# Side-chain changes in a nanobody against a bacterial four-helix bundle protein

The target is a four-helix bundle protein from bacteria.

Target sequence: MGNKDIVDRTYSFALRVIKLVSSLPHNKVCEVIGGQLLRSGTSVGANMEEAQAAYSKKEFCNKIGISHKEARESNYWLRLLKDSGQVKAELIKNITSESEEIVKILFSIGKKSKMTVK

Starting nanobody, numbered sequentially rather than by an antibody scheme: EVQLVESGGGLVQPGGSLTLSCAASGFTFSRRGMAWYRQAPGKKRELVAYIRADGDTGYMDSVKGRFTISRDNAKNSVYLQMNSLRAEDTAVYYCAKVLFAPFEEGFAGVSYWGQGTLVTVSS

Here is the predicted structure of the unmutated complex.
Amino acid sequence: MGNKDIVDRTYSFALRVIKLVSSLPHNKVCEVIGGQLLRSGTSVGANMEEAQAAYSKKEFCNKIGISHKEARESNYWLRLLKDSGQVKAELIKNITSESEEIVKILFSIGKKSKMTVK
Amino acid sequence: EVQLVESGGGLVQPGGSLTLSCAASGFTFSRRGMAWYRQAPGKKRELVAYIRADGDTGYMDSVKGRFTISRDNAKNSVYLQMNSLRAEDTAVYYCAKVLFAPFEEGFAGVSYWGQGTLVTVSS
């Protein structure tokens, strides 16, 4: 992980998703895919907030796992918007890259959280 | 950039008191859990106390009743009040930012460490 706080990163990612979705072309494809991205992209951070409120390791791991899956789903919707030509690649490149980093970070946190220390 | 800067360490006599401080920056402090760890020479780093964003706290058994963790969100600071100090409390004390820290052995989800402040309890 870099020096930036992952909880702050997922919150910022949610804001960037909101901004991107608000700027999408007004057509059926963008309406549907944008709606899916909005839900999944904001859920990454929402589940990170829930993980911090966990009262057990099991609950924490569960919320991290959900956040990880939402980040993977968000990456998928972002790639569809790019590869379908709905958004210029240069305008979506950095948020797509951030989604990939978030996926890797959340996977690593989830894996470490399942380890048992004797 | 996350930064955690500890202060307040020093030499103290057995039975004495010391307050450690940790100034935090680079993240939304009021929404994060914090902890104090310590590492005595030749020993593994161990959790001493944690405080969740909502103020819930936990302590290792050997410091319960002697140490108190607290936070001041207005100052982005976390504190460890150490009373009735003993020779075995001698260690480097580290401030930590945590994702998850119910008081359980071994895992606290530490995401960032401070540089540490030395506490020596000696006659």

All structures and binding effects described here are computed predictions, and none has been measured.

## Threonine in place of Arg52, leucine in place of Asp54, methionine in place of Tyr112

Placed together in the starting design, Thr52, Leu54 and Met112 seem unfavorable to predicted binding. Originally, Arg52 in CDR2 hydrogen-bonds to the backbone of target Ala53 and Ala54, binder Asp54 grazes target Tyr55, and framework Tyr112 rests against target Asn3. The mutant has no reliably modelled complex, so the loss cannot be assigned to any single change. The starting design stands.

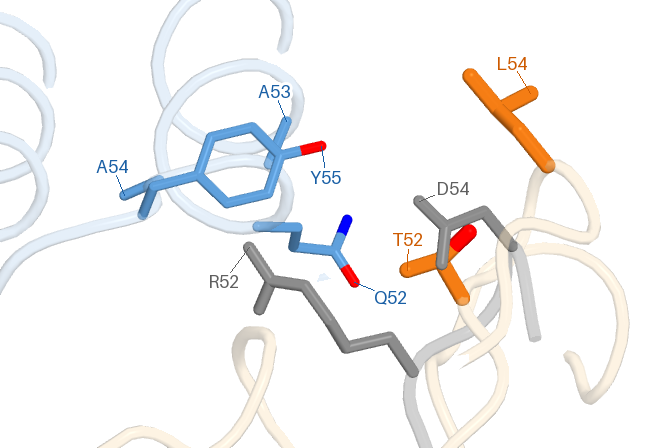
Thr52 and Leu54 replace Arg52 and Asp54 near target Gln52 to Tyr55, with old side chains gray, new ones orange and target residues blue. Dashes in these pictures mark polar contacts in a single prediction; only those that persist from model to model count as bonds in the text.

## Lysine in place of Phe27, asparagine in place of Arg32, tyrosine in place of Phe100

The combined effect of Lys27, Asn32 and Tyr100 on predicted binding is detrimental, and they are set aside. In CDR1, Phe27 lies against target Asp5, while Arg32 forms salt bridges with target Asp5 and Asp8. In CDR3, Phe100 meets target Ala54, Ser56, Lys57 and Phe60. Losing a positive charge beside the aspartates is a plausible cost, but the changes are not separated and the mutant's position on the target is uncertain.

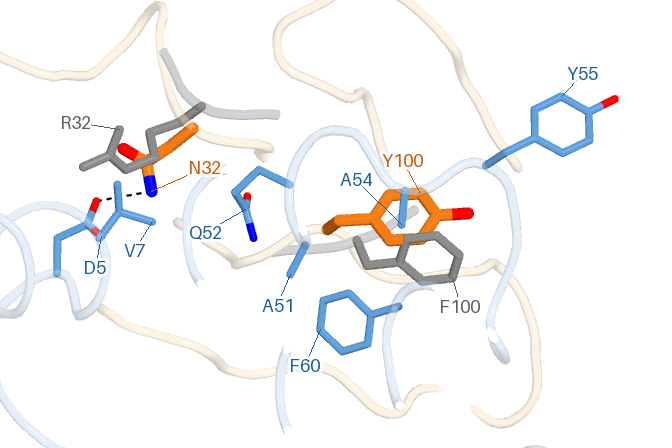
Tyr100 and Asn32 replace Phe100 and Arg32, with target residues including Asp5, Val7, Tyr55 and Phe60.

## Asparagine in place of Arg52

Relative to the starting design, asparagine in place of Arg52 is predicted to disfavor complex formation and is not kept. No dependable structure emerges. Asparagine can donate hydrogen bonds, but it is probably too short to reach the backbone of target Ala53 and Ala54 as arginine does.

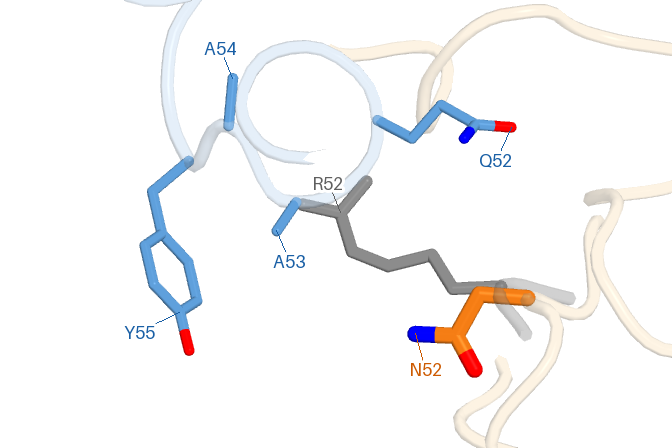
Asn52 replaces binder Arg52 beside target Gln52, Ala53, Ala54 and Tyr55.

## Methionine in place of Arg52

The mutant with methionine in place of Arg52 is expected to bind worse, so arginine stays. Again the complex cannot be modelled with confidence. Methionine is long and flexible but offers no hydrogen-bond donor in its side chain. Taken with the asparagine result, this suggests that the position needs both reach and donors, and perhaps the positive charge as well.

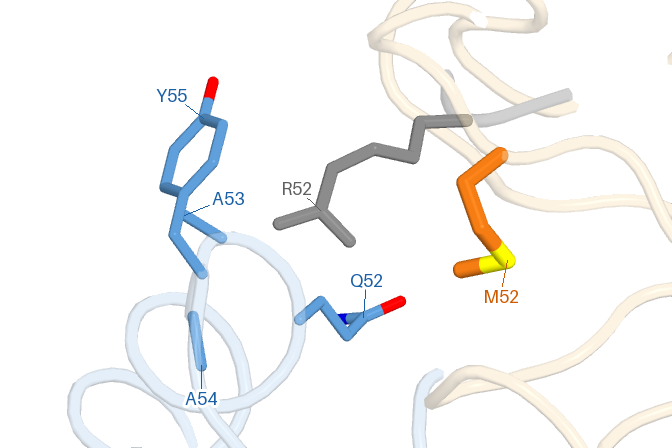
Met52 replaces binder Arg52 beside target Gln52, Ala53, Ala54 and Tyr55.

## Lysine in place of Gly26

Lysine in place of Gly26 brings no gain and no loss in predicted binding. The CDR1 glycine only brushes target Asp8. Although lysine could in principle pair with that carboxylate, it finds no lasting partner, and glycine is retained.

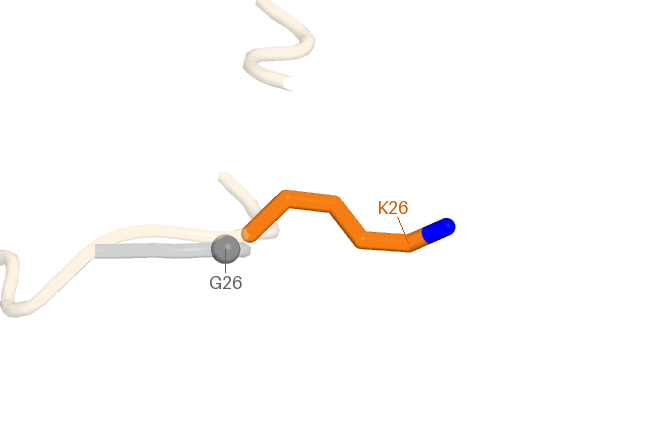
Lys26 replaces Gly26, with no target residue near enough to be drawn.

## Leucine in place of Gly109

Leucine in place of Gly109 seems favorable to predicted binding, and this mutant becomes the best design so far. Glycine at this CDR3 position has no persistent contact, whereas leucine reaches target Phe60. Binder Leu99 and Phe100 already lie against that ring, so the new side chain probably enlarges an existing hydrophobic cluster.

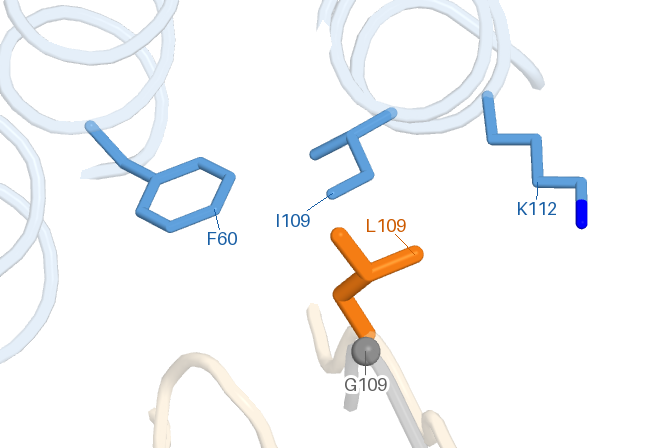
Leu109 replaces binder Gly109 near target Phe60, Ile109 and Lys112.

## Isoleucine in place of Gly33

The effect of isoleucine in place of Gly33 on computed binding is neutral, and the change is not adopted. Neither residue engages the target steadily from this CDR1 position. Elsewhere, binder Val2 gains contact with target Lys4 and binder Leu109 with target Lys112, without evident benefit.

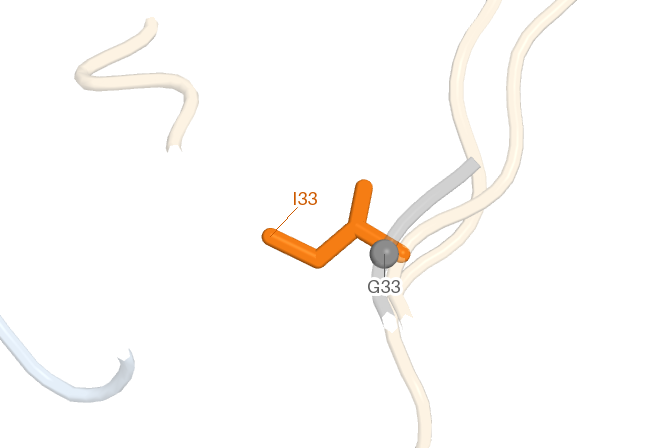
Ile33 replaces Gly33, with no target residue near enough to be drawn.

## Glutamine in place of Phe27, threonine in place of Phe100, asparagine in place of Pro102

Relative to the best design so far, Gln27, Thr100 and Asn102 together are predicted to favor complex formation. All three are carried forward with Leu109.

Gln27 gives up the contact with target Asp5, and Thr100 keeps only target Phe60 among the old ring's partners. Asn102 hydrogen-bonds to the backbone of target Tyr55, where proline had no steady contact. Binder Arg32 and Ser111 gain hydrogen bonds to target Gln52 and Asp5, respectively, and binder Glu105 meets target Ser56. Meanwhile, binder Arg31, Arg32 and Lys97 lose their respective salt bridges to target Glu49, Asp8 and Asp5. The new hydrogen bonds may outweigh these losses, but no single change can take the credit.

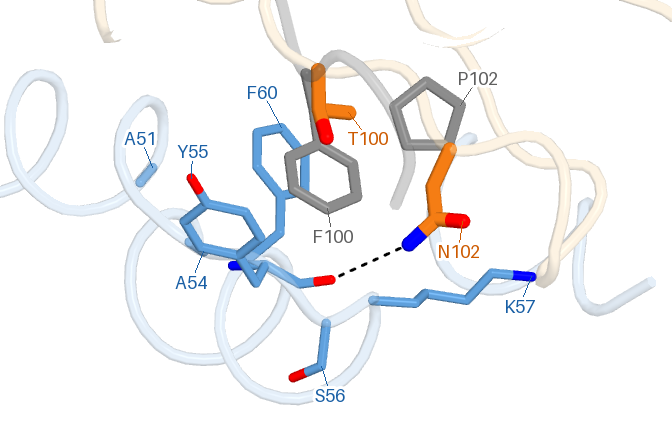
Thr100 and Asn102 replace Phe100 and Pro102 near target Ala51, Ala54 to Lys57, and Phe60.

## Serine in place of Asn102

The mutant with serine in place of Asn102 is expected to bind worse, so asparagine remains. Serine preserves the hydrogen bond to the backbone of target Tyr55 and also nestles against that residue, so local contacts do not explain the result. The cost may lie farther away: binder Glu105 leaves target Lys57 and binder Ser111 loses its bond to target Asp5, although binder Tyr112 gains one to the backbone of target Asn3.

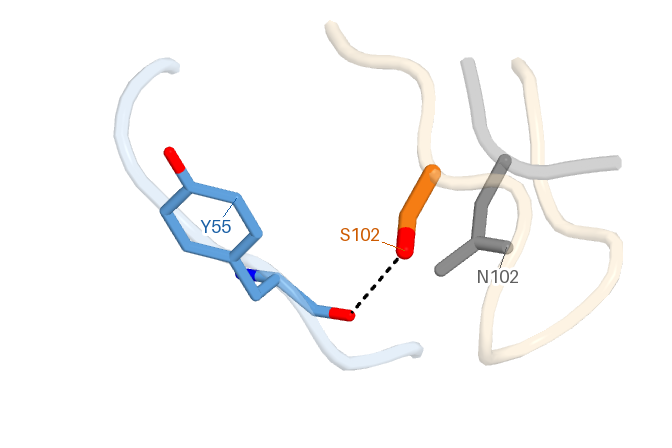
Ser102 replaces Asn102 beside target Tyr55.

## Proline in place of Glu104

Proline in place of Glu104 is one to drop, as it weakens predicted binding. Neither residue holds a contact with the target, but proline restricts the backbone and may reshape CDR3. Consistent with this, neighboring Glu105 and Phe107 lose their packing against target Lys57 and Ser113, respectively. CDR1 gains contacts with target Asp5 and Asp8, while its Arg32 loses the hydrogen bond to target Gln52.

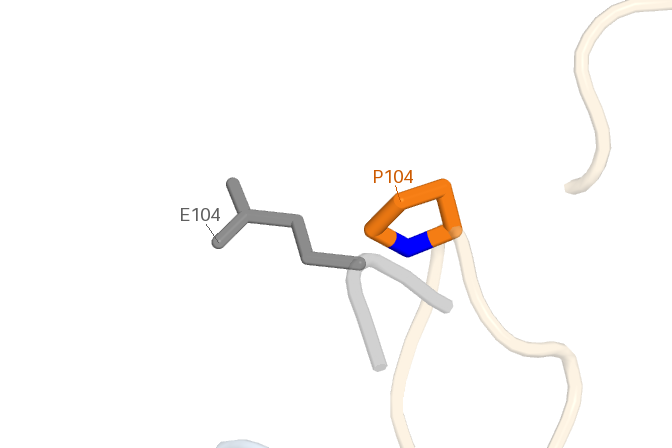
Pro104 replaces Glu104, with the earlier binder superimposed on the new pose and no target residue near enough to be drawn.

## Tryptophan in place of Asp56

Placed in the best design so far, tryptophan in place of Asp56 seems strongly unfavorable to predicted binding and is discarded. The CDR2 aspartate lightly touches target Tyr55, whereas the bulky indole makes no stable contact. Binder Arg52 gains packing against target Ala53, and binder Ser111 loses its bond to target Asp5. These modest shifts do not account for so large a decline.

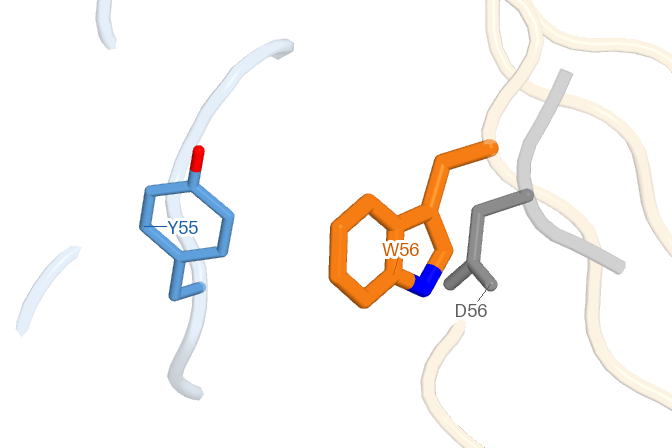
Trp56 replaces binder Asp56 near target Tyr55.

## Asparagine in place of Arg32, methionine in place of Thr100, aspartate in place of Phe107

The joint effect of Asn32, Met100 and Asp107 on predicted binding is severely detrimental, and none is kept. Beforehand, Arg32 pairs with target Asp5 and contacts target Val7 and Gln52, Thr100 touches target Phe60, and Phe107 covers target Lys57, Phe60, Ser113 and Thr116. The mutant yields no trustworthy complex. Removing a salt bridge and putting a carboxylate beside a hydrophobic patch could both contribute.

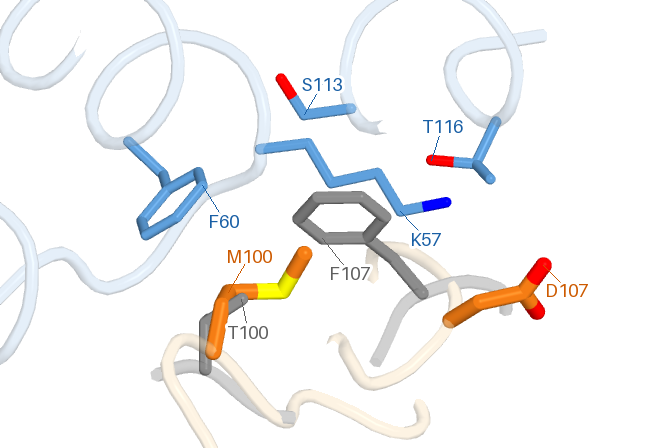
Asp107 and Met100 replace Phe107 and Thr100 near target Lys57, Phe60, Ser113 and Thr116.

## Phenylalanine in place of Asp54

Relative to the best design so far, phenylalanine in place of Asp54 is predicted to disfavor complex formation greatly, so aspartate stays. In this design the aspartate hydrogen-bonds to target Tyr55, which a phenyl ring cannot do in the same way, and the ring finds no steady contact. Binder Asp56 takes over that bond and binder Lys97 pairs with target Asp5, but the hydrogen bonds from binder Arg32 and Ser111 disappear. This edge of CDR2 appears to suit small polar residues better than large aromatic ones.

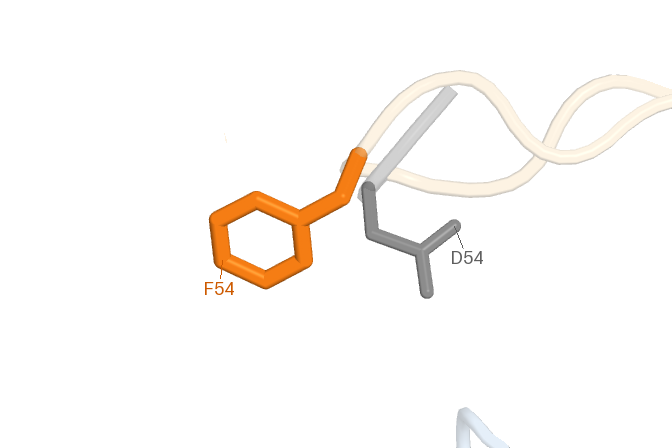
Phe54 replaces binder Asp54, with the earlier binder superimposed on the new pose and no target residue near enough to be drawn.

## Phenylalanine in place of Thr100

The mutant with phenylalanine in place of Thr100 is expected to bind better and becomes the best design so far. Threonine touches only target Phe60, while the restored ring also spans target Ala54, Tyr55, Ser56 and Lys57, probably burying more surface. Binder Leu109 additionally reaches target Lys112. The earlier triple change therefore seems to have succeeded despite its threonine, through Gln27, Asn102 or both.

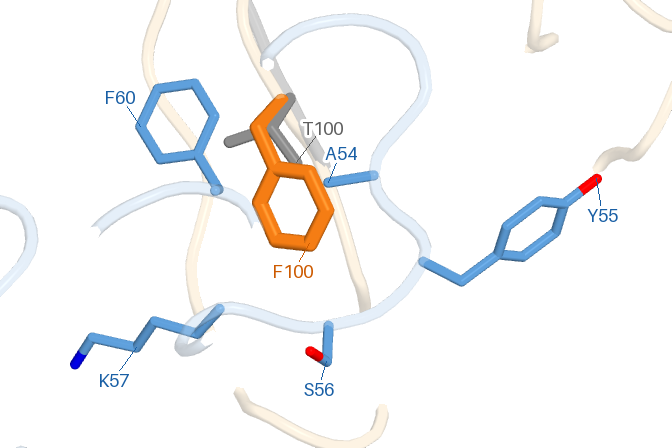
Phe100 replaces Thr100 among target Ala54, Tyr55, Ser56, Lys57 and Phe60.

## Arginine in place of Glu105

Arginine in place of Glu105 is one to leave behind, with poorer predicted binding. The CDR3 glutamate lies along target Ser56 and Lys57 and hydrogen-bonds to the lysine's backbone. Arginine instead reaches target Thr116 and Lys118, and brings positive charge close to target Lys57. That repulsion, along with reduced packing by binder Phe100 and Phe107, probably outweighs new CDR1 contacts with target Val7 and Asp8.

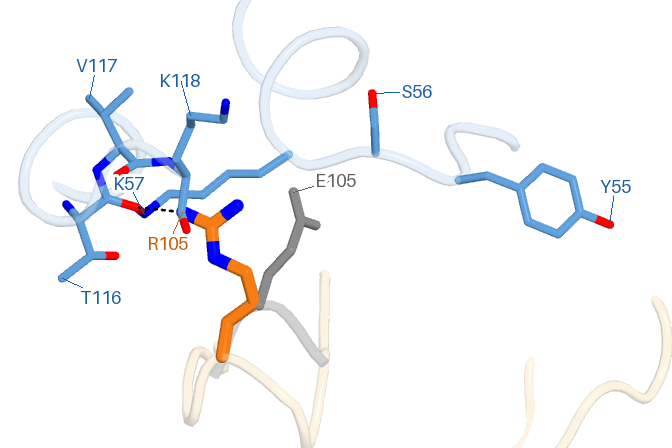
Arg105 replaces Glu105 near target Tyr55 to Lys57 and Thr116 to Lys118.

## Leucine in place of Phe107

Leucine in place of Phe107 seems inconsequential for predicted binding, and phenylalanine is retained. Leucine still lies against target Lys57 and Ser113, though it no longer reaches target Phe60. A sizeable nonpolar side chain apparently suffices here without being aromatic.

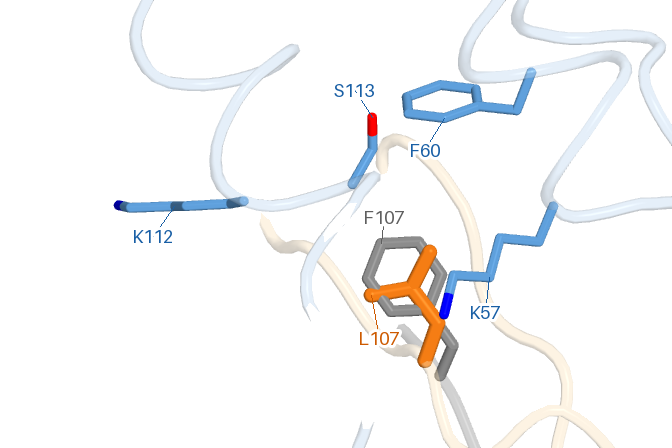
Leu107 replaces Phe107 near target Lys57, Phe60, Lys112 and Ser113.

## Lysine in place of Arg31, aspartate in place of Leu99, isoleucine in place of Phe107

The effect of Lys31, Asp99 and Ile107 together on computed binding is detrimental, and they are not adopted. Lys31 touches target Glu49 without arginine's salt bridge, and Ile107 keeps only target Lys57. Leu99 sits against target Ile6, Phe60 and Ile109; aspartate retains only Phe60 of these, adding a backbone hydrogen bond to target Gln52. Binder Leu109 also parts from target Phe60. A charge in this nonpolar patch is a likely cost, although the mutant does not isolate it.

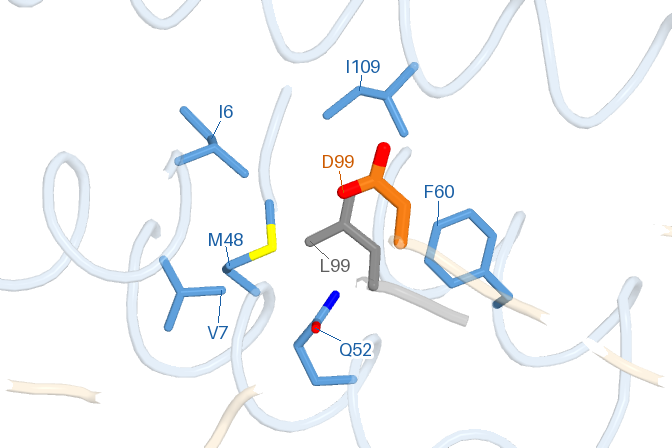
Asp99 replaces Leu99 among target Ile6, Val7, Met48, Gln52, Phe60 and Ile109.

## Glutamate in place of Phe100

Relative to the best design so far, glutamate in place of Phe100 is predicted to disfavor complex formation sharply and is rejected. Glutamate keeps target Phe60 but abandons target Ala54 through Lys57. Binder Glu105 loses its packing with target Ser56 and its bond to target Lys57, and binder Phe107 separates from target Phe60. The ring probably supports the surrounding CDR3 contacts, whereas a carboxylate is costly to bury.

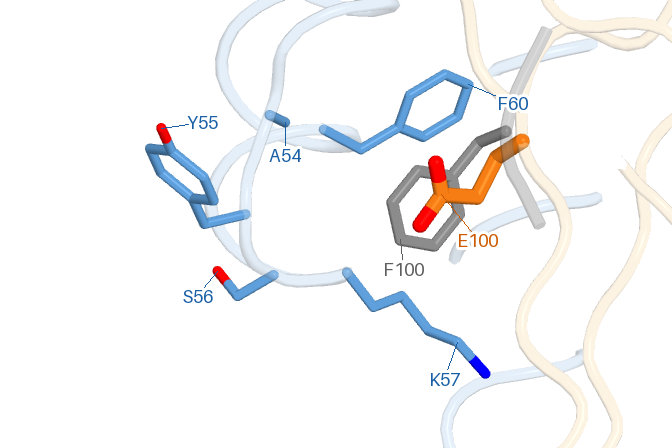
Glu100 replaces Phe100 among target Ala54, Tyr55, Ser56, Lys57 and Phe60.

## The resulting design

The best design overall has glutamine in place of Phe27, asparagine in place of Pro102 and leucine in place of Gly109. It is predicted to bind far better than the starting nanobody, with moderate confidence in the modelled interface.

Final sequence: EVQLVESGGGLVQPGGSLTLSCAASGQTFSRRGMAWYRQAPGKKRELVAYIRADGDTGYMDSVKGRFTISRDNAKNSVYLQMNSLRAEDTAVYYCAKVLFANFEEGFALVSYWGQGTLVTVSS

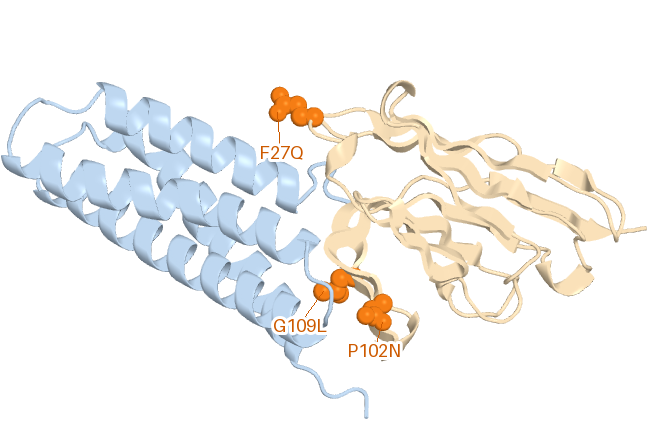
The whole complex, with the target pale blue, the binder pale orange, and binder Gln27, Asn102 and Leu109 as orange spheres.

## What this target wants from a binder

The predictions favor a hydrophobic CDR3 gathered around target Phe60, with leucines at binder positions 99 and 109, phenylalanine at 100, and phenylalanine or leucine at 107. Beside this cluster, facing target Tyr55 to Lys57, they prefer asparagine to serine at binder position 102 and glutamate to arginine at 105.

Polar contacts complete the modelled interface. Binder Arg52 reaches the backbone of target Ala53 and Ala54, binder Arg31 pairs with target Glu49, and binder Arg32 engages target Asp5 and Gln52. Binder Ser111 and Tyr112 also meet the target around Asp5. Of these residues, only Arg52 is tested on its own.

The predictions argue against asparagine or methionine at binder position 52, large aromatics in place of the aspartates at 54 and 56, proline at 104, positive charge at 105 and negative charge at 100. Acidic residues at 99 and 107 also look unpromising, although that evidence comes only from combined changes.